# Redesigning a minibinder against a bacterial Rieske protein

Target sequence: MKIKICRQQDLAEGSVRTAKVLARTIAVIRIDGELYGLEADCKHMKASIARGKIEGHTITCPAHGWQYDIRTGACLNEPWAQLKTFPVVVEDGQVCVEVSV

Starting binder sequence: GLNALDVEITVKGEKPLFVNVNYEDDLTPEELMMILVDEIEYLNKEKYSKKEKEKIKDLARKILEEGEDEAEVQLSDDLKVIIRRQ

Here is the predicted structure of the unmutated complex.
């Protein structure tokens, strides 16, 4: 299913939007003009990475400082920890995240 | 499809926080309030009183139960929450 987030011009560079889709929390992120969709629940303690600090393509979970690559969802701290990624598309000027059911 | 709400949380002097909430038919005002309080308390690094949480719950009730397409509440001099049906 496709979830409408906002207009493309309304998603600021370096910003994060949160989509609560049923039981899922998804972070939609713009970095260097590119759009990324990540599962937002940190694999350590389920704190939201959407509230984390972004430095380059790294987002740091605010609870215990686990770091994730925004482009891939890979955890820099633990190789087993992988956030699910979600395609982000722009259709008719709208930023949308695709969520498989 | 899912029901969709667009939530805008505005703190004076700061950029708004936006939350999209997508749910089936069963989201209660209490559940929506809990989702929003979690986002607001983290952003402001403050805990909100029961009275303030009731204001958010009343806002949620206007949208979820009273049929309003848009409603807002001023939680403090610096903090406003707006909910819009997408």
């Amino acid at each position: 299913m496709k979830i409408k987030i906002c207009r493309q011009q309304d998603l600021a560079e370096g910003s994060v939007r949160t989509a609560k889709v049923l039981a899922r929390t998804i972070a939609v992120i713009r970095i260097d003009g590119e759009l990324y969709g990540l599962e937002a629940d940190c694999k350590h303690m389920k704190a939201s990475i959407a509230r984390g600090k972004i430095e380059g393509h790294t987002i740091t979970c605010p609870a215990h400082g686990w770091q994730y690559d925004i482009r891939t969802g890979a955890c820099l701290n633990e190789p087993w920890a992988q956030l699910k990624t979600f395609p982000v598309v722009v259709e008719d000027g709208q930023v949308c995240v695709e969520v498989s059911v | 499809g899912l029901n969709a709400l667009d939530v805008e949380i505005t703190v004076k002097g700061e950029k708004p926080l936006f939350v999209n909430v997508n749910y089936e038919d069963d989201l209660t005002p209490e559940e929506l309030m809990m989702i929003l309080v979690d986002e607001i308390e983290y952003l402001n690094k403050e805990k909100y009183s029961k009275k303030e949480k009731e204001k958010i719950k009343d806002l949620a009730r206007k949208i979820l139960e009273e049929g309003e397409d848009e409603a807002e509440v001023q939680l403090s001099d610096d903090l406003k929450v707006i909910i819009r049906r997408q």

The target was a bacterial Rieske (2Fe-2S) protein, and the binder had 86 residues. The site centred on an exposed strand edge, target V16 to V21. To one side lay a hydrophobic patch formed by target I3, I5, A19 and V21. To the other lay a more polar surface around target K20, T25 and the loop residues from D41 to R51.

The starting binder paired its second strand with that edge through the backbones of N20 and N22, while its first helix placed E39 and Y42 on the polar side. All the structures and binding effects described here, however reasonable they look, were computed rather than measured. Each step made substitutions in the baseline, meaning the best binder up to that point.

## 1. F18R + E39N

Predicted affinity decreased with F18R + E39N. Binder F18, on the pairing strand, had rested against target R17, and helix residue E39 had formed salt bridges with target K20 and R51. The variant could not be placed reliably. Adding a positive charge and removing a negative one probably suited this basic surface poorly.

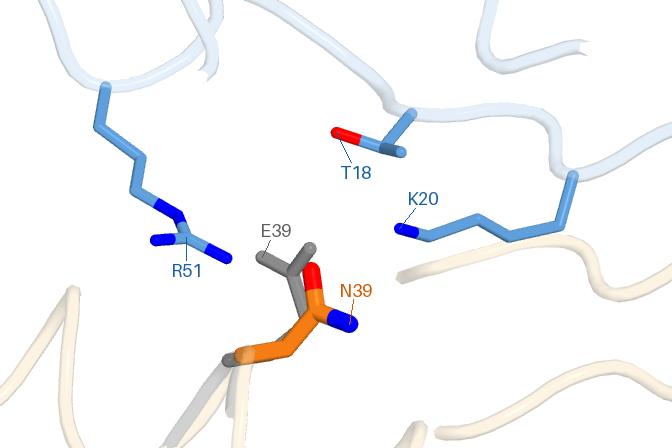
E39N near target T18, K20 and R51, with the variant laid onto the earlier pose; the old side chain is gray, the new one orange and target residues blue. Here and below, any dashes link polar atoms that lie close in one sampled model; the text counts only contacts that most of the models share.

## 2. F18L + N22D

F18L + N22D scored below the baseline. On the binder's strand, F18 had contacted target R17, while N22 had lain against target I3 and V21. No dependable complex emerged. Aspartate may have been costly beside those hydrophobic residues, but its effect could not be separated from the loss of the aromatic ring.

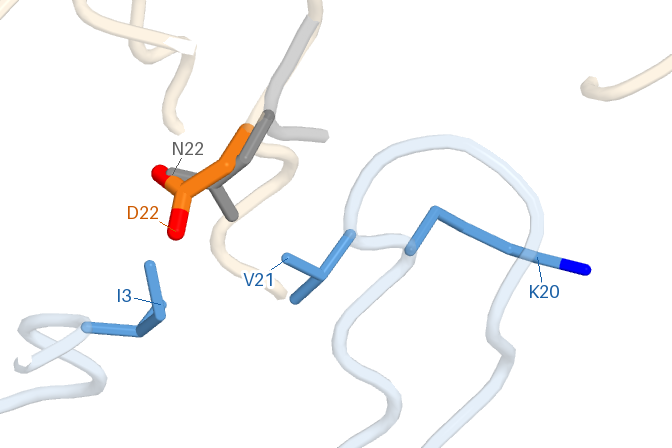
N22D beside target I3, K20 and V21, with the variant superimposed on the earlier pose.

## 3. N22Q + Q86A

The predicted effect of N22Q + Q86A was negative. The binder's terminal Q86 had hydrogen-bonded to the backbone of target K4, which an alanine side chain cannot do. Glutamine at binder position 22 meant a longer polar group near target I3 and V21. Either could have mattered, and the variant's pose remained uncertain.

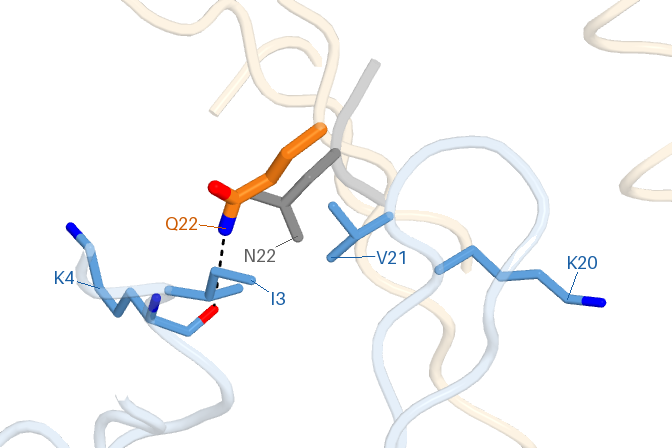
N22Q with target I3, K4, K20 and V21.

## 4. Y42K + K45G

With Y42K + K45G, predicted affinity increased, and both were carried forward. On the binder's helix, Y42 had leaned on target R51 and P62. K42 instead formed a salt bridge with target D41, hydrogen-bonded to target T25, lay against target K46 and A47, and made a backbone hydrogen bond with target S48. These gains apparently outweighed the like charge of target K20 nearby.

Binder E14 and D38 also gained salt bridges to target R51 and K46, respectively, and binder E39 bonded to target T25. Binder loop position 45 made no lasting contact before or after.

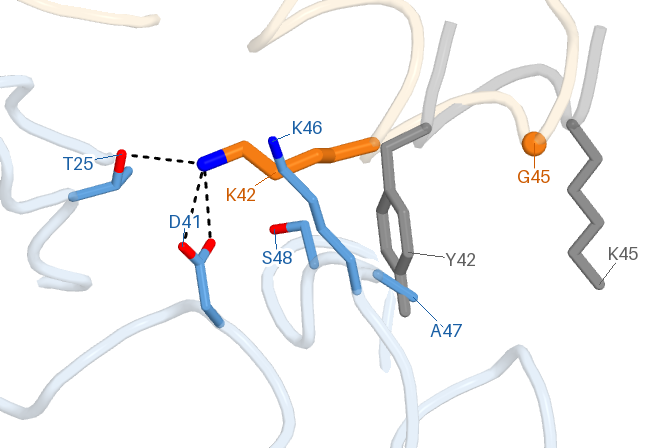
Y42K + K45G with target T25, D41, K46, A47 and S48, the old binder laid onto the new pose.

## 5. K42A

K42A was predicted to be deleterious. Alanine only grazed target R51 and made none of the lysine's contacts, and the new interactions of binder E14, D38 and E39 disappeared too. Since binder G45 was still present, this step isolated the lysine's contribution and suggested that its long, charged side chain organized the surrounding polar contacts.

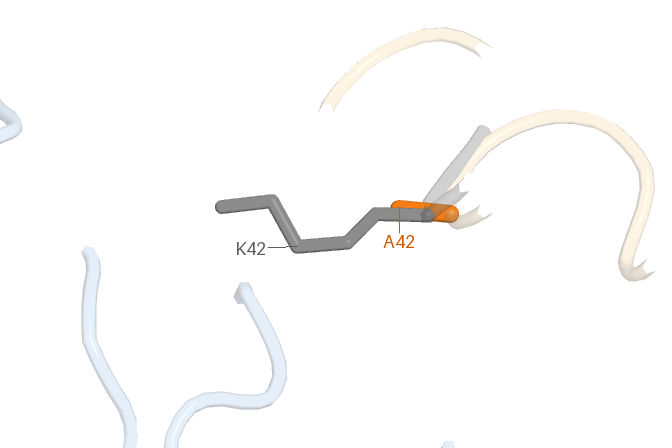
K42A with the old binder laid onto the new pose and no target residue near enough to draw.

## 6. K51S

K51S was predicted to be neutral, so the baseline stood. Binder position 51 lay on the second helix, where neither lysine nor serine had any steady contact with the target.

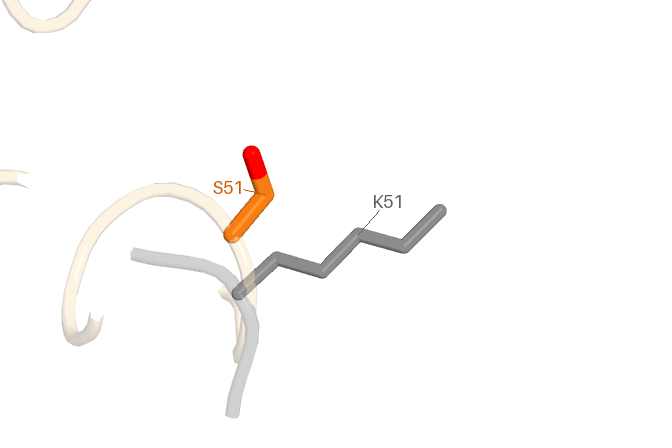
K51S, with no target residue close enough to show.

## 7. L2R + N20R

L2R + N20R made the design far less likely to bind, by the model. Binder L2, on the first strand, had touched target M1. Binder N20 had sat against target A19 while its backbone paired with target T18 and K20. The variant had no trustworthy pose. A bulky, charged arginine plausibly fitted badly in the middle of the pairing, though L2R may have contributed.

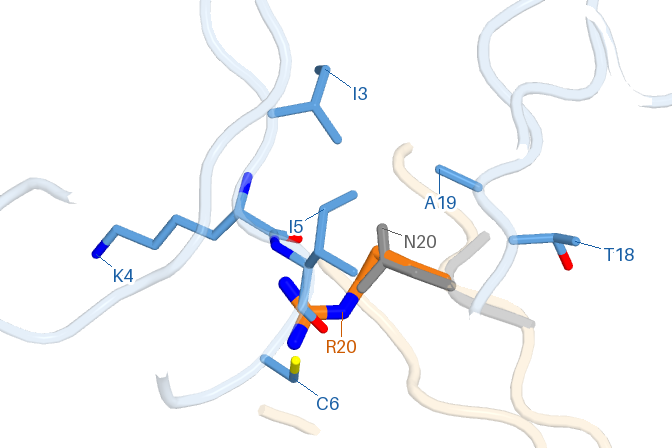
N20R among target I3, K4, I5, C6, T18 and A19, with the variant placed on the earlier pose.

## 8. L17F + N20V

L17F + N20V scored above the baseline and replaced it. Binder V20 preserved the backbone bonds to target T18 and K20 and contacted target I5 as well as A19. Valine favors strands, and its compact hydrophobic side chain seemed well matched to this patch. Binder F17 lay against target R51, as leucine had, and binder L43 now reached that arginine too. Neither substitution was tested alone.

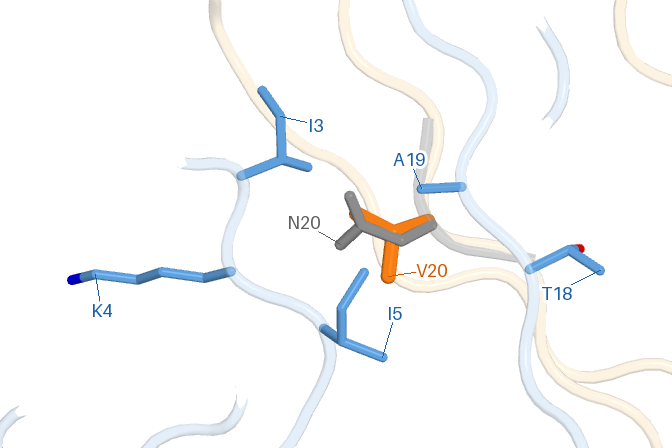
N20V with target I3, K4, I5, T18 and A19.

## 9. D38E + K42Y

Predicted affinity decreased sharply with D38E + K42Y. On the binder's helix, D38 had formed a salt bridge with target K46, and K42 another with target D41. The variant could not be positioned with confidence. Restoring tyrosine removed the charge that complemented target D41, a likely cost given step 5, while the longer glutamate may have disturbed the other bridge.

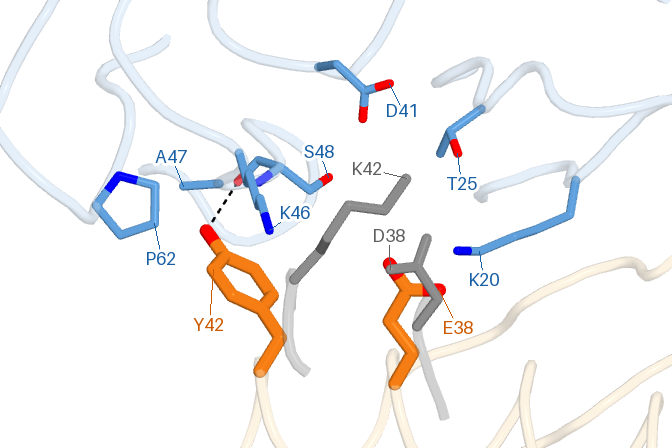
D38E + K42Y with target K20, T25, D41, K46, A47, S48 and P62.

## 10. E14M + E39D

E14M + E39D had a strongly negative predicted effect. In the binder's loop, M14 still touched target R51 but could not form the salt bridge. Binder D39 kept its bridge to target K20 but no longer reached target T25. Binder K42 also lost its bond to that threonine, and binder D38 its bridge to target K46. Aspartate may have been too short to support this network, although the pair left its share uncertain.

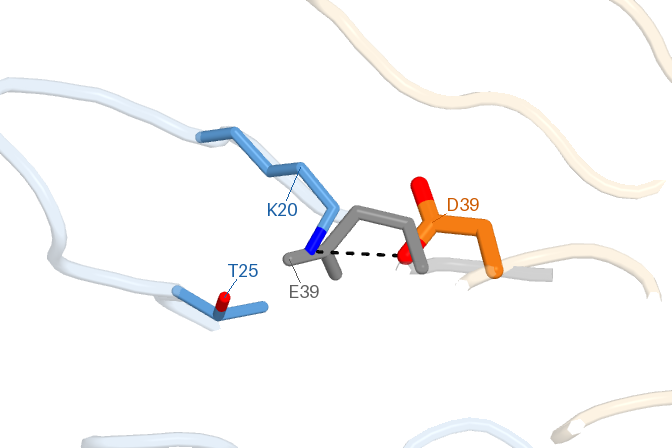
E39D beside target K20 and T25.

## 11. V19L + N22V + L59A

V19L + N22V + L59A was predicted to be beneficial, and all three entered the baseline. Binder V19 had only brushed target T18 and K20, whereas L19 settled against target T18 and A19. Binder V22 gave up the asparagine's side-chain bond to the backbone of target K20, but kept the strand pairing and contacted target V21 alongside I3. Binder position 59, on the second helix, stayed out of contact. Better hydrophobic packing along the strand was a likely explanation, without singling out one substitution.

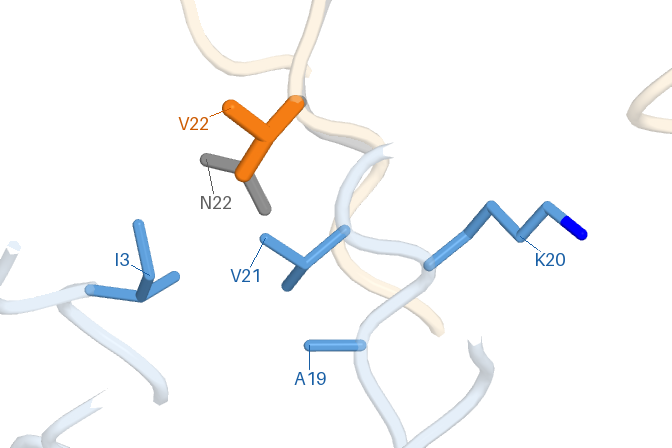
N22V with target I3, A19, K20 and V21.

## 12. E14R + L43M

E14R + L43M scored far below the baseline. Reversing the charge at binder position 14 removed its salt bridge with target R51. Binder L43 had packed against target S48 and R51, while M43 offered just a backbone hydrogen bond to the arginine. Binder F17 also came away from target A50 and R51, and binder F18 lost its backbone pairing with target T18, so the disturbance appeared to spread into the strand.

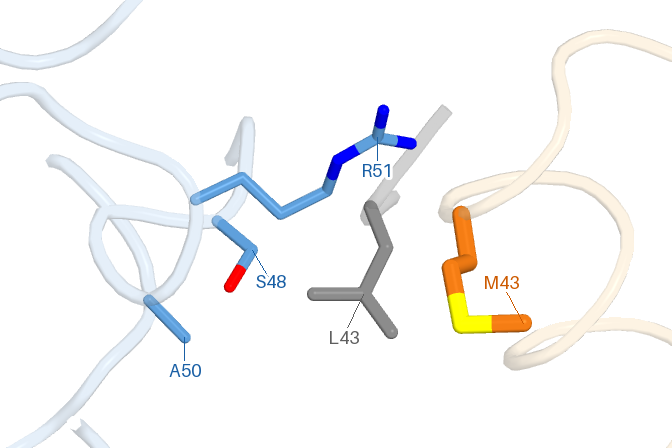
L43M near target S48, A50 and R51.

## 13. I35L + L43S

For I35L + L43S, the predicted effect was strongly negative. On the binder's helix, L35 met target K20 more fully than isoleucine had, but S43 traded the leucine's packing for a backbone bond to target R51. Binder F17 again lost target A50 and R51. That repeated loss suggested that leucine at binder position 43 helped seat the phenylalanine, though neither step changed it alone.

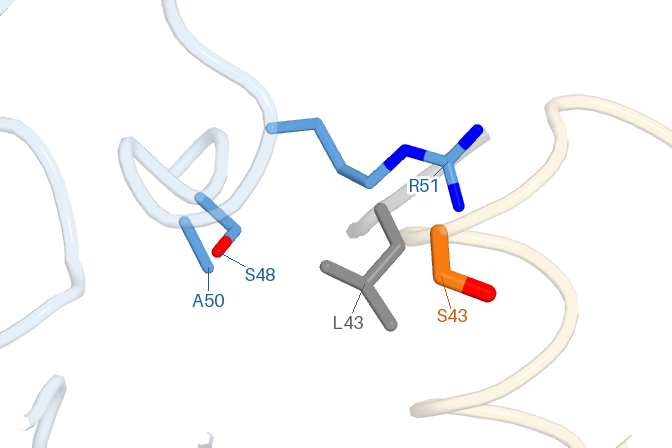
L43S near target S48, A50 and R51.

## 14. E14L + V22I + K42P

E14L + V22I + K42P greatly decreased predicted affinity. Binder I22 retained the contacts with target I3 and V21 and added a backbone bond to target L22, while binder L14 lost hold of target R51. Binder P42 touched that arginine but abandoned the lysine's whole network, and binder F17 separated from target T18 and A50. Proline, uncharged and disruptive in helices, was the likeliest culprit of the three.

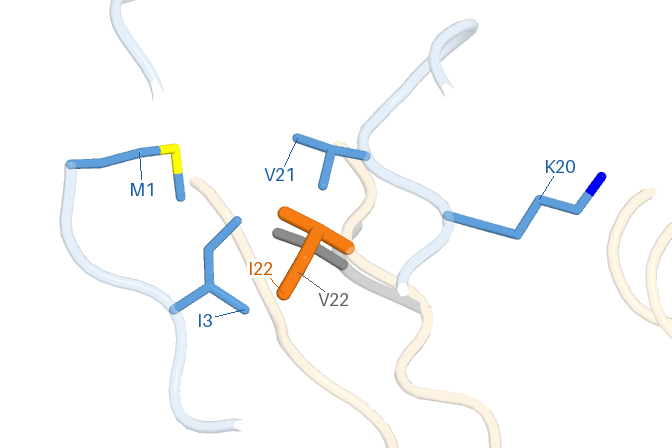
V22I with target M1, I3, K20 and V21.

## 15. L2V

L2V left predicted affinity about the same and was not kept. Leucine on the binder's first strand had contacted target M1, and valine contacted target I3 instead, apparently an even exchange of hydrophobic partners.

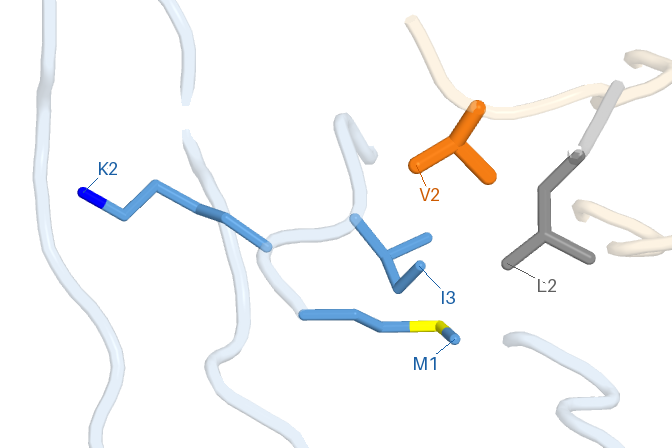
L2V beside target M1, K2 and I3.

## 16. L2M + E14D

L2M + E14D scored level with the baseline, which stayed in place. Both substitutions conserved the local chemistry: binder M2 lay against target M1, and binder D14 maintained the salt bridge to target R51. Binder L43 lost contact with target S48, and binder N44 its hydrogen bond to target R51, at no evident net cost.

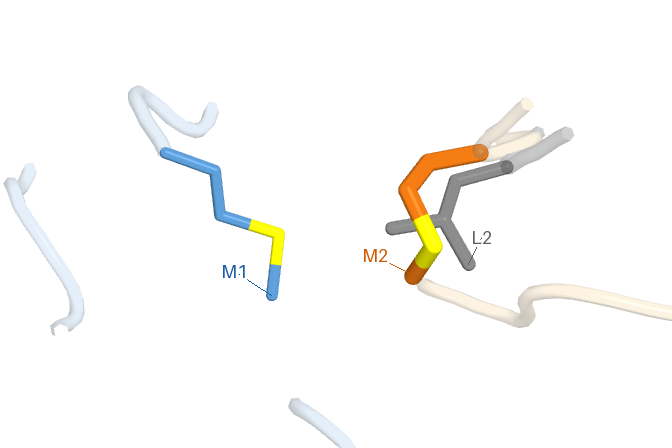
L2M next to target M1.

## 17. E39Y + K42H + N44W

E39Y + K42H + N44W was predicted to be highly deleterious. Binder Y39 only skimmed target T18, T25 and A50, and binder H42 touched target A47 and bonded to the backbone of target K46. Binder W44 replaced a hydrogen bond to target R51 with packing. The helix lost its salt bridges to target K20, D41 and K46, and the new rings apparently could not compensate.

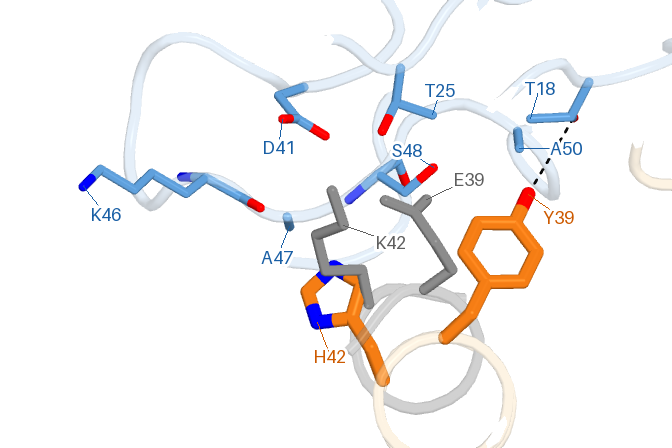
E39Y + K42H with target T18, T25, D41, K46, A47, S48 and A50.

## 18. L27V

L27V increased predicted affinity and was carried forward. Neither side chain at this binder loop position made steady contact with the target. Elsewhere, binder E39 gained packing against target K20, and binder L43 a backbone bond to target R51. Binder E14 lost its bridge to target R51, binder F18 one hydrogen bond to target T18, and binder L19 its contact with target A19. These mixed changes did not explain the gain.

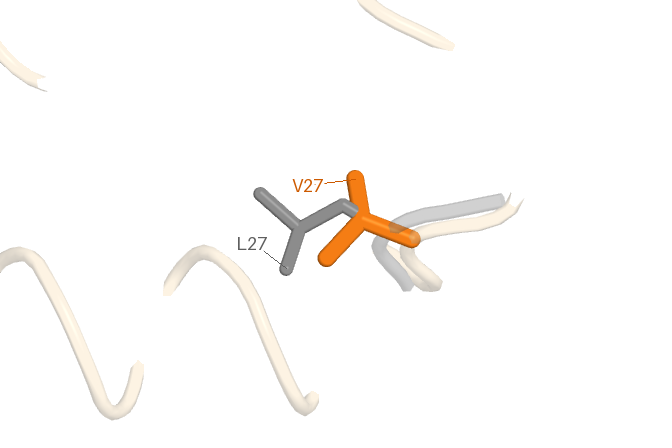
L27V, with no target residue within drawing range.

## 19. L19K + V20I

By the model, L19K + V20I was much less likely to bind. Binder L19 had rested on target T18, and binder V20 on target I5 and A19. No reliable arrangement was found for the variant. Lysine may have been unwelcome near the basic target surface, or isoleucine too large for the space valine filled.

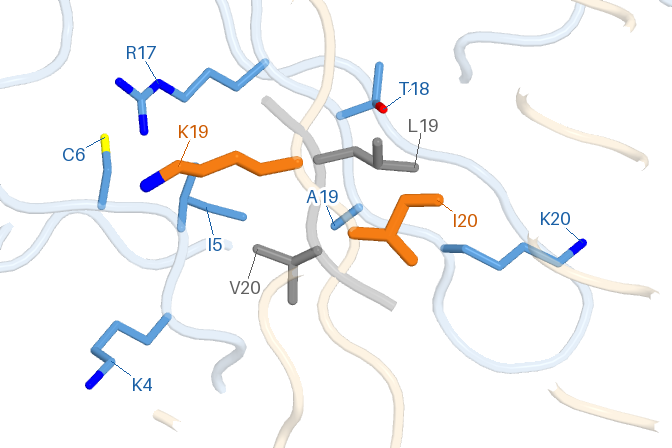
L19K + V20I with target K4, I5, C6, R17, T18, A19 and K20, the variant overlaid on the earlier pose.

## The final design and what the target wants

The best design came from step 18 and carried L17F + V19L + N20V + N22V + L27V + Y42K + K45G + L59A. It scored far above the start, with a confidently predicted interface.

Final binder sequence: GLNALDVEITVKGEKPFFLVVVYEDDVTPEELMMILVDEIEKLNGEKYSKKEKEKIKDAARKILEEGEDEAEVQLSDDLKVIIRRQ

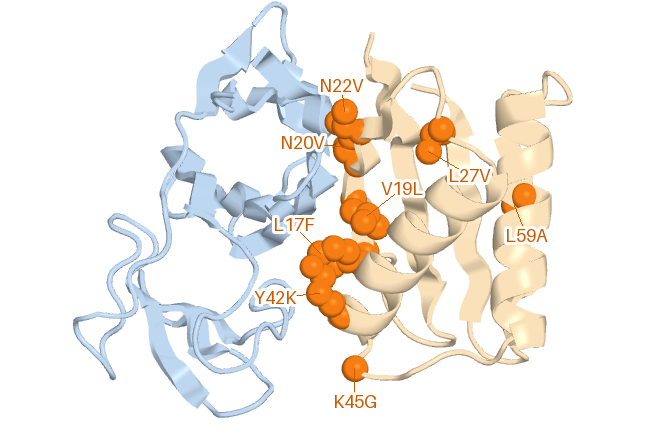
The whole final complex, with the target pale blue, the binder pale orange and side chains that differ from the start as orange spheres.

The predictions favored a hydrophobic binder strand whose backbone, at F18, V20 and V22, paired with target T18 and K20. The two valines covered target I3, I5, A19 and V21. Binder F17 lay against target V16, T18, A50 and R51, binder F18 against target R17, and binder L19 against target T18.

On the binder's helix, they favored complementary charges with enough reach: E39 for target K20 and K42 for target D41, both also hydrogen-bonding to target T25. The lysine had the clearest support, from a single substitution. Binder L43 and N44 held target R51 through hydrogen bonds. At the margins, binder position 2 accepted leucine, valine or methionine, and the salt bridge from binder E14 was dispensable in the final pose.

The predictions argued against charged side chains along the pairing strand, against shortening or neutralizing binder E39, and against replacing binder K42 or L43. Most of those warnings came from combined substitutions, so they were firmer for the overall pattern than for any one position.